Designing a nanobody against S-adenosylmethionine decarboxylase proenzyme

A histidine sits on a face of beta strands in S-adenosylmethionine decarboxylase proenzyme, sharing that surface with phenylalanines, a methionine and several charged side chains. This face is the target site for a nanobody.

Target sequence: MPWGKLAIINLYECYPDYLRDKKKIKKFIRELYKNINMNKVGKTIIKRFGKGPLRGYSAMQFIKTSSITAHFDEENNRAFIDIFSCKKFNEKRAEQFSKDFFKAKKSKIKILDRE

Starting nanobody: ELQLVESGGGLVQAGGSLTVSCAASGRTYGINIMAWSRQAPGKERELVAGIFYDGTTNYADTVKGRFTISRDNAKNTLYLQMNSLKPEDTAMYYCAADGRSTGPGGEWYLYWGQGTQVTVSG

The two are predicted to dock like this:
Amino acid sequence: MPWGKLAIINLYECYPDYLRDKKKIKKFIRELYKNINMNKVGKTIIKRFGKGPLRGYSAMQFIKTSSITAHFDEENNRAFIDIFSCKKFNEKRAEQFSKDFFKAKKSKIKILDRE
Amino acid sequence: ELQLVESGGGLVQAGGSLTVSCAASGRTYGINIMAWSRQAPGKERELVAGIFYDGTTNYADTVKGRFTISRDNAKNTLYLQMNSLKPEDTAMYYCAADGRSTGPGGEWYLYWGQGTQVTVSG
Repeated sequence: MPWGKLAIINLYECYPDYLRDKKKIKKFIRELYKNINMNKVGKTIIKRFGKGPLRGYSAMQFIKTSSITAHFDEENNRAFIDIFSCKKFNEKRAEQFSKDFFKAKKSKIKILDRE
Repeated sequence: ELQLVESGGGLVQAGGSLTVSCAASGRTYGINIMAWSRQAPGKERELVAGIFYDGTTNYADTVKGRFTISRDNAKNTLYLQMNSLKPEDTAMYYCAADGRSTGPGGEWYLYWGQGTQVTVSG
């Protein structure tokens, strides 16, 4: 029995300033879960790692039946957004919203059903 | 590919304690976020607790004060210490981790384990 769906949204050639701006990232997370009609649980946690292969912000937002995690690669202006949900949501809208928010020139989405 | 294996589940009486673990193995450039979720029969899956590489934590209100999430970054192992267990904590507990792929793109992926059963009687 499937117990969830994972949408993997990768953004490329993002506007660099937004990937480096904690306030913009927080706004993105808030607008994302509202765009897919979900209600947050607890705080949006955003932390920046300053060295190694993990340079950039990582974000985590709990949602009642879902989660949003994201990683922002400052070196190559990429964003990696994972939306896991036990409820249906509009994956294409989530991808397009994310692409537009970061002014990315290219995006990819992959959908995985969990069983 | 990152693999997550949970262990430590079992039967425990109400009021008791139990620790579940999750070992992450396989090739990865790093794991920033690890989390526990749970799913009781007939219920929706819920996130229980999350932890960043630097030890920053977040908890669901239903477990706050009773559960403690921790991680050993050297071993890539995640723990959930569960105290004051209640029958409503009965669920399959799943480990999750965001790992950076060692493939050519160096992309981040969310991985989930197969779960470990915790049953609280009484």

All structures and effects here come from a predictive model, not from measurement, and real binding may differ. Numbering is sequential along each chain rather than by an antibody scheme. Each design edits the parent sequence, the best nanobody so far.

Q: The binder's Gly30 in CDR1 has no lasting target contact, while Arg100 in CDR3 rests on target Leu54, near the like charge of target Arg78. What follows from Gly30 to Val with Arg100 to Ile?

A: A large predicted loss, so the parent sequence stays. The model finds no reliable placement for the nanobody, leaving no contacts to explain the result.

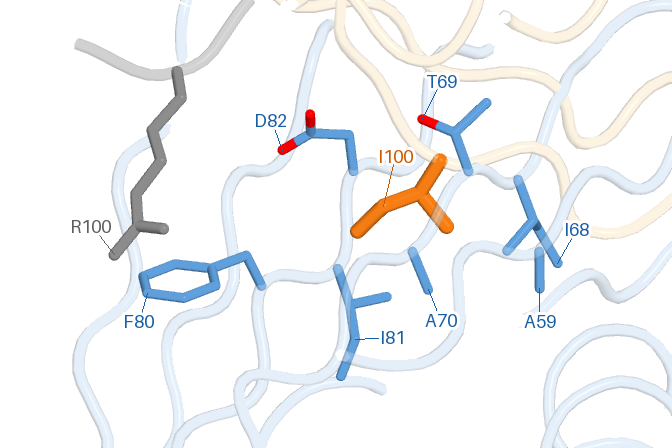
Arg100 to Ile is overlaid on the parent's pose, with the old side chain gray, the new one orange and target residues, including Thr69, Phe80 and Asp82, blue. In every panel, a dashed line is a polar contact in that particular model; some don't hold up in repeat predictions, and the text doesn't count them.

Q: Phe52 in CDR2 lies against target Ile45, Lys47, Phe49, Ser58, Ala59 and Met60. Glu107 in CDR3 hydrogen-bonds to target Asn10 and Tyr12 and touches Phe80. How does Phe52 to Asp with Glu107 to Gln fare?

A: The pair is predicted to diminish binding sharply and is dropped. No dependable pose emerges. Burying a carboxylate in a largely nonpolar patch is a plausible cause, though Gln107 may contribute.

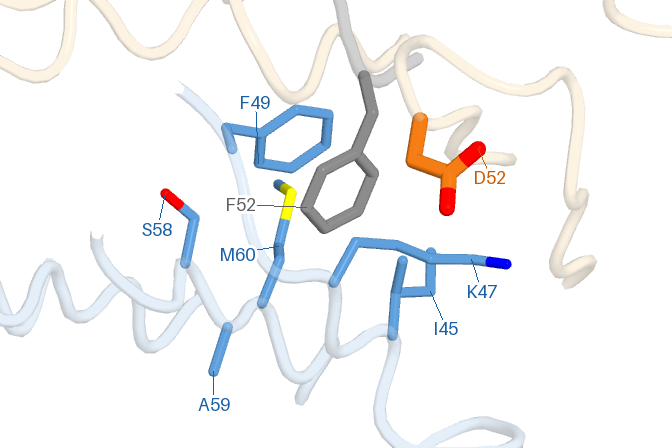
Phe52 to Asp is shown with target Ile45, Lys47, Phe49 and Met60.

Q: Gly50 in CDR2 grazes target Met60 and Phe62, and Trp108 in CDR3 leans on target His71 and Phe80. What about Gly50 to Trp with Trp108 to Leu?

A: The predicted loss is large, and neither edit is kept. The pose is uncertain, but Trp50 may crowd a tight space, while Leu108 gives up a broad ring suited to aromatic neighbours.

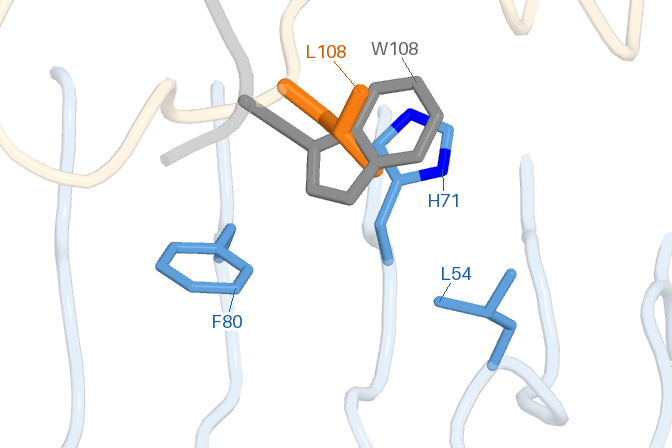
Trp108 to Leu is shown with target Leu54, His71 and Phe80.

Q: Thr56 in CDR2 touches target Ile45, and the binder's Gly50 skims target Met60 and Phe62. What does Gly50 to Leu with Thr56 to Arg do?

A: It is predicted to diminish binding greatly and is discarded. Both designs that enlarge Gly50 lack a credible pose, which suggests little room there, although each carries a second edit.

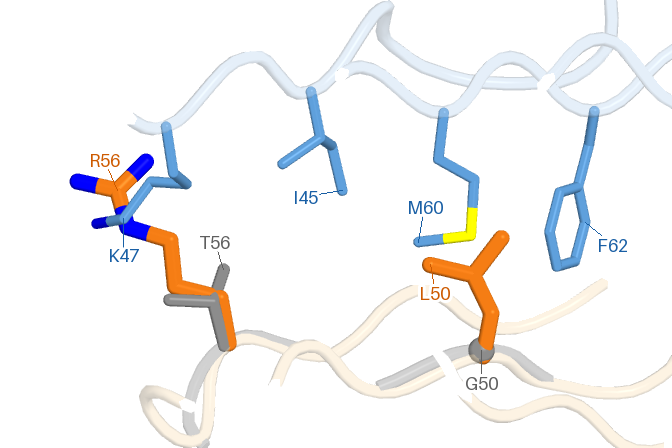
Thr56 to Arg and Gly50 to Leu are overlaid on the parent's pose beside target Ile45, Lys47, Met60 and Phe62.

Q: Thr57 in CDR2 brushes target Ile45, while the binder's Trp108 meets target His71 and Phe80. What comes of Thr57 to Phe with Trp108 to His?

A: A heavy predicted loss leaves the parent sequence unchanged. The nanobody cannot be placed reliably. Histidine, like leucine, may be too small to replace tryptophan, but Phe57 could also be responsible.

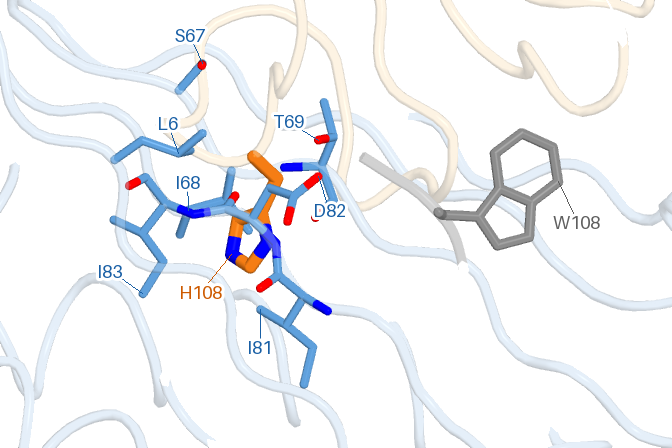
Trp108 to His is overlaid on the parent's pose with target Leu6, Ser67, Thr69 and Asp82.

Q: Asn32 in CDR1 touches target Phe49 and hydrogen-bonds to Ser58. Asp98 in CDR3 hydrogen-bonds to target Thr69 and His71, close to the target's Asp82. How does Asn32 to Leu with Asp98 to Trp compare?

A: Predicted binding is about the same, and the parent sequence stays. Leu32 meets target Phe49, Leu54 and Ser58. Trp98 covers target Thr69, Ala70, His71 and Asp82, hydrogen-bonding to the last. Losses may offset these additions: the binder's Ile33 leaves target His71, and its Gly105 loses a backbone hydrogen bond to target Arg78.

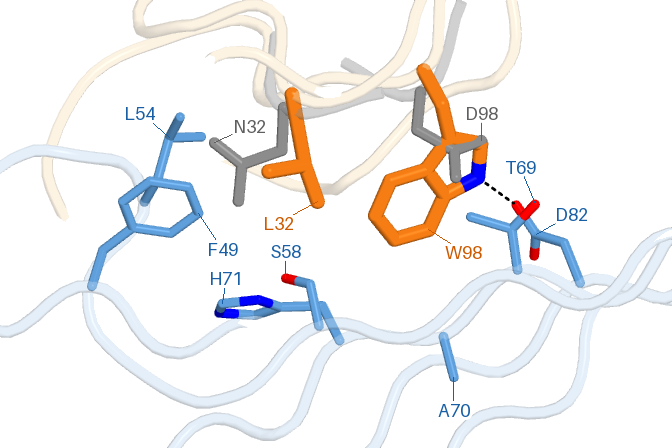
Asp98 to Trp and Asn32 to Leu are shown with target Phe49, Ser58, Thr69, His71 and Asp82.

Q: The binder's Tyr53, in CDR2, and Asn32 both touch target Phe49, and Asn32 also bonds to target Ser58. What happens with Asn32 to Leu and Tyr53 to Gly?

A: There is essentially no predicted change, and neither edit is adopted. Leu32 keeps only the Phe49 contact, Gly53 has no steady partner, and the binder's Asp54 settles against target Lys47. The tyrosine ring and the asparagine's hydrogen bond appear dispensable in this combination.

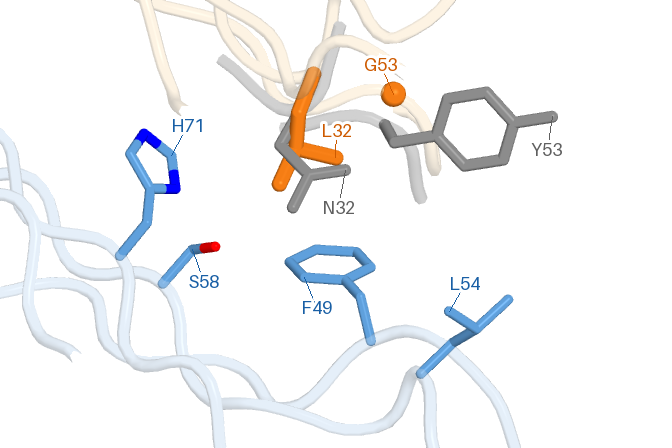
Asn32 to Leu and Tyr53 to Gly are shown with target Phe49, Leu54, Ser58 and His71.

Q: In CDR3, Asp98 bonds to target Thr69 and His71 near Asp82, while Gly103 has no regular contact. What is the effect of Asp98 to Ser with Gly103 to Thr?

A: The pair is predicted to boost binding, and both edits enter the parent sequence. Ser98 gives up Thr69 but keeps its bond to His71, and the binder's Gly106 gains a backbone hydrogen bond to target Arg78. Thr103 makes no steady contact. Relief of repulsion from Asp82 is a likely reason; tryptophan also removes the charge, but its bulk may cancel the benefit.

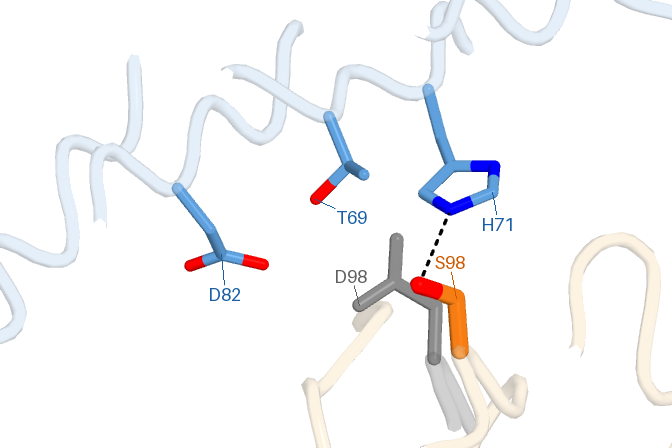
Asp98 to Ser is shown with target Thr69, His71 and Asp82.

Q: Ile33 in CDR1 now sits on target Met60 and His71, and Leu110 in CDR3 touches target Asp82. What results from Ile33 to Leu with Leu110 to Asn?

A: A large predicted loss rules the pair out. No trustworthy pose remains. The fit may depend on isoleucine's branching, on a nonpolar residue at 110, or on both.

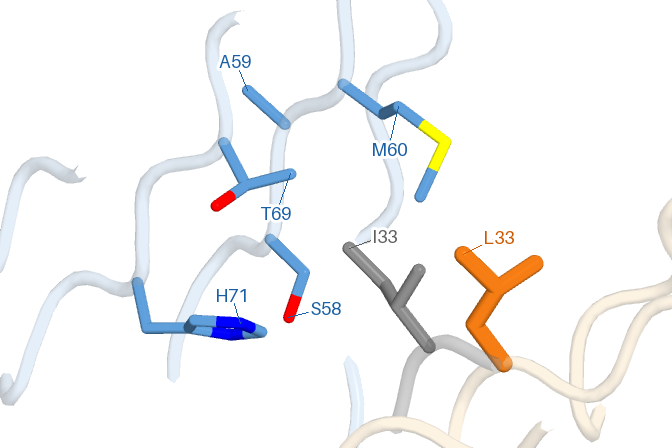
Ile33 to Leu is shown with target Ser58, Met60, Thr69 and His71.

Q: In CDR2, Ile51 just reaches target Met60, while Thr56 touches target Ile45 and Lys47 and hydrogen-bonds to the lysine. How do Ile51 to Trp and Thr56 to Trp perform?

A: They are predicted to diminish binding severely and are set aside. Trp51 finds no steady partner, and Trp56 touches Lys47 without the hydrogen bond. Elsewhere, binder Glu44 and Ser98 lose packing against target Cys86 and His71 respectively, and Gly106 loses its bond to target Arg78. The added bulk may disturb how the whole nanobody sits.

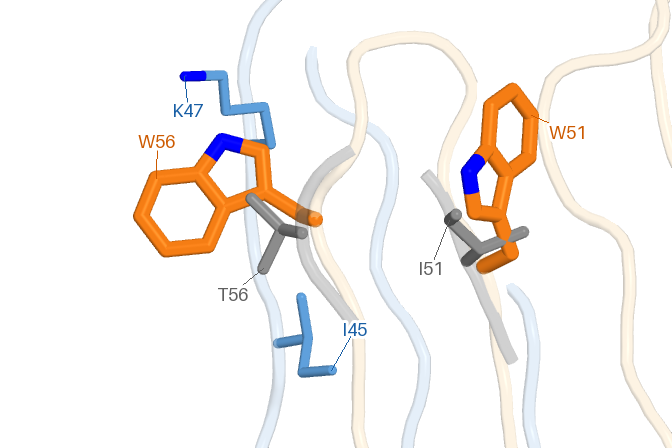
Thr56 to Trp and Ile51 to Trp are shown with target Ile45 and Lys47.

Q: The binder's Phe52 fills its patch around target Ile45, Phe49 and Met60. Its Arg100 touches target Leu54 near Arg78 and now forms a salt bridge with target Asp73. What about Phe52 to Tyr with Arg100 to Lys?

A: The predicted loss is large, so the parent sequence stands. The pose shifts: Tyr52 retains only Met60, Lys100 has no steady contact, and binder Glu107 leaves target Tyr12 and Phe80, although Glu44 gains a salt bridge to target Lys87. The patch may reject a hydroxyl as it may a carboxylate, but the two edits cannot be separated.

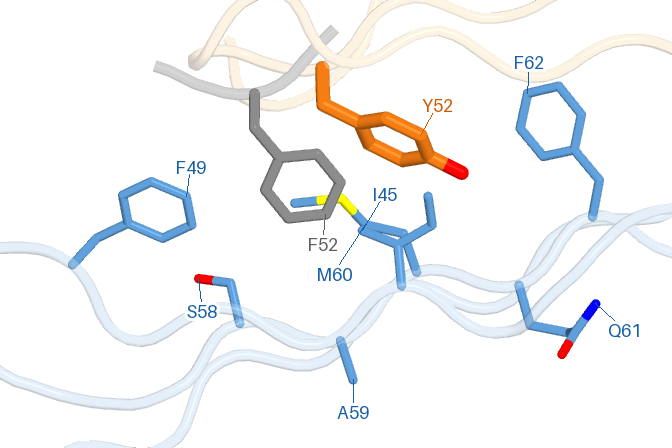
Phe52 to Tyr is shown with target Ile45, Phe49, Met60 and Phe62.

Q: The binder's Gly30 has no steady partner, and Asn58 in CDR2 only grazes target Lys43, Ile45, Met60 and Phe62. What does Gly30 to Ser with Asn58 to Leu bring?

A: A predicted gain, and both edits are carried forward. Leu58 nestles against Ile45, Met60 and Phe62, while Ser30 makes no lasting contact. Leucine probably suits this hydrophobic cluster better than a polar amide does, though Ser30 may help indirectly.

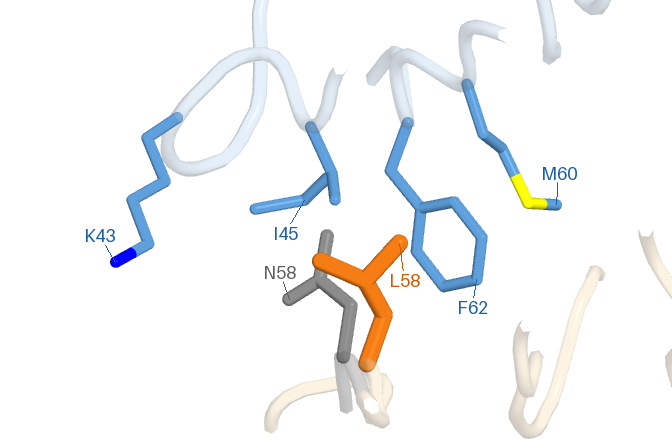
Asn58 to Leu is shown with target Lys43, Ile45, Met60 and Phe62.

Q: Thr28 in CDR1 has no regular contact, and the binder's Leu110 now touches target Leu6 and Asp82. How does Thr28 to Ser with Leu110 to Lys turn out?

A: This design is predicted to diminish binding greatly and is not kept. Its pose is unresolved. Lysine could in principle pair with Asp82, but losing leucine's nonpolar packing may matter more.

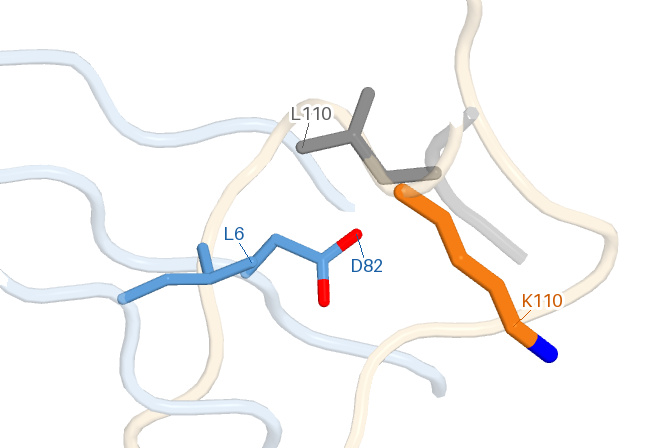
Leu110 to Lys is overlaid on the parent's pose beside target Leu6 and Asp82.

Q: Neither Thr28 in CDR1 nor Tyr109 in CDR3 steadily touches the target. What follows from Thr28 to Ser with Tyr109 to Lys?

A: Together they are predicted to boost binding, and they join the parent sequence. Neither new side chain engages the target, so direct contacts do not explain this. Elsewhere, binder Arg45 gains a hydrogen bond to the backbone of target Pro2, binder Thr102 replaces Tyr29 against target Leu54, and binder Trp112 leaves target Arg114. Since Ser28 is tolerated here, Lys110 is the likelier cause of the preceding loss.

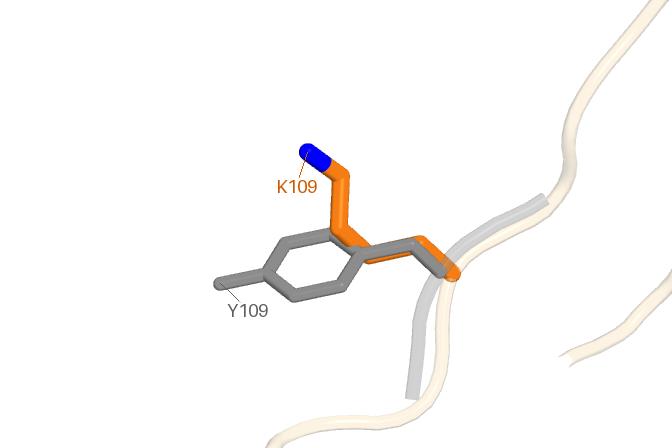
Tyr109 to Lys is shown with no target residue near enough to draw.

Q: The binder's Leu58 rests on target Ile45 and Phe62, and its Ser98 bonds to target His71. What happens with Leu58 to Asn and Ser98 to Asp, which restore the starting residues?

A: The result is a predicted loss, and the parent sequence is retained. Asn58 touches only Ile45. Asp98 regains target Thr69 but again lies near target Asp82, and binder Arg45 loses its bond to target Pro2. At least one of Leu58 and Ser98 therefore appears to matter, plausibly through hydrophobic packing or avoided repulsion.

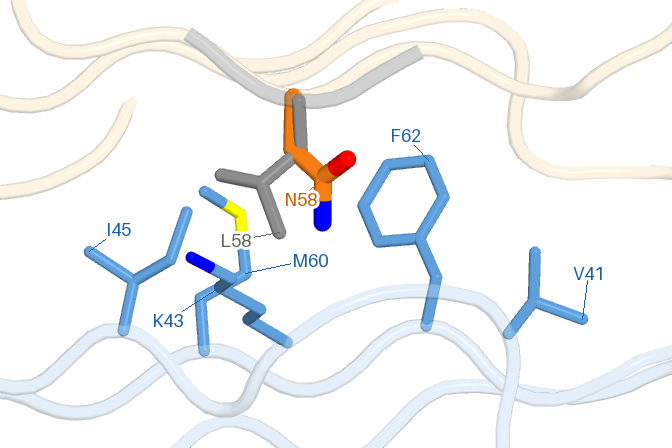
Leu58 to Asn is shown with target Ile45, Met60 and Phe62.

Q: With the binder's Leu58 on target Ile45 and Phe62, and its Leu110 on target Leu6, what comes of Leu58 to Trp and Leu110 to Glu?

A: The edits are predicted to diminish binding and are dropped. Trp58 keeps only Phe62, Glu110 trades Leu6 for the like-charged target Asp82, and binder Arg45 again loses its bond to target Pro2. An oversized ring and charge repulsion may both contribute.

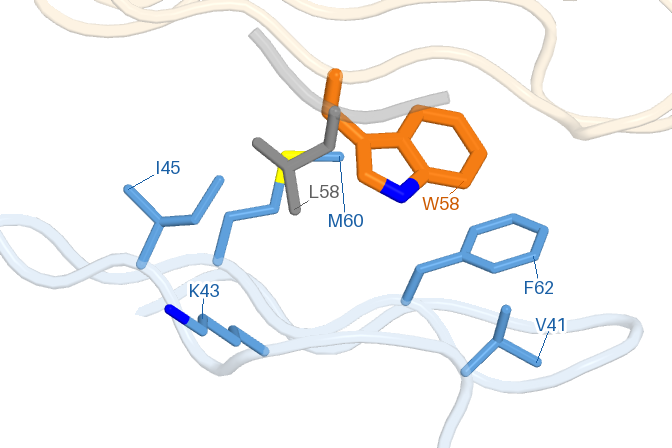
Leu58 to Trp is shown with target Ile45, Met60 and Phe62.

The best design overall carries Thr28 to Ser, Gly30 to Ser, Asn58 to Leu, Asp98 to Ser, Gly103 to Thr and Tyr109 to Lys. It shows a large predicted gain over the start, with a confidently modelled interface.

Final nanobody: ELQLVESGGGLVQAGGSLTVSCAASGRSYSINIMAWSRQAPGKERELVAGIFYDGTTLYADTVKGRFTISRDNAKNTLYLQMNSLKPEDTAMYYCAASGRSTTPGGEWKLYWGQGTQVTVSG

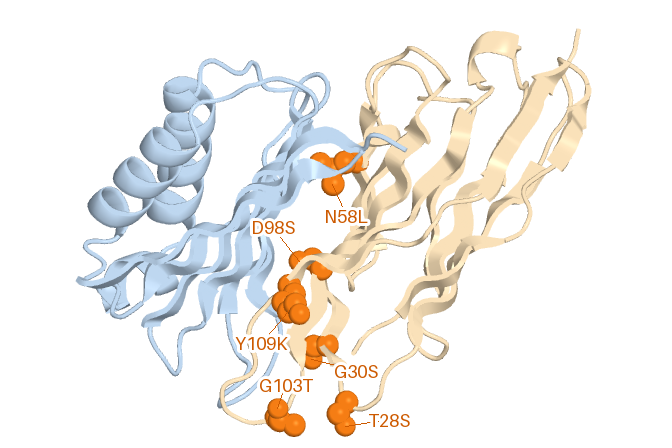
The whole final complex shows the target in pale blue, the binder in pale orange and side chains that differ from the start as orange spheres.

Because the edits come in pairs, lessons about single positions are inferences. The predictions favor nonpolar cover for target Ile45, Phe49, Met60 and Phe62, supplied by the binder's Phe52, Leu58, Ile33 and framework Leu47, with small Gly50 and Thr56 alongside. Around target His71 and Phe80, they favor a small, neutral hydrogen-bonding residue at binder position 98 and a broad aromatic ring at 108, with leucine at 110 facing target Leu6. Polar links complete the modelled interface, from binder Asp54 and Thr56 to target Lys47, Glu107 to target Tyr12, and the CDR3 backbone to target Arg78. The predictions argue against acidic residues near target Asp82, added polarity at binder positions 52 and 110, bulk at 50 and 56, and replacing the binder's Arg100.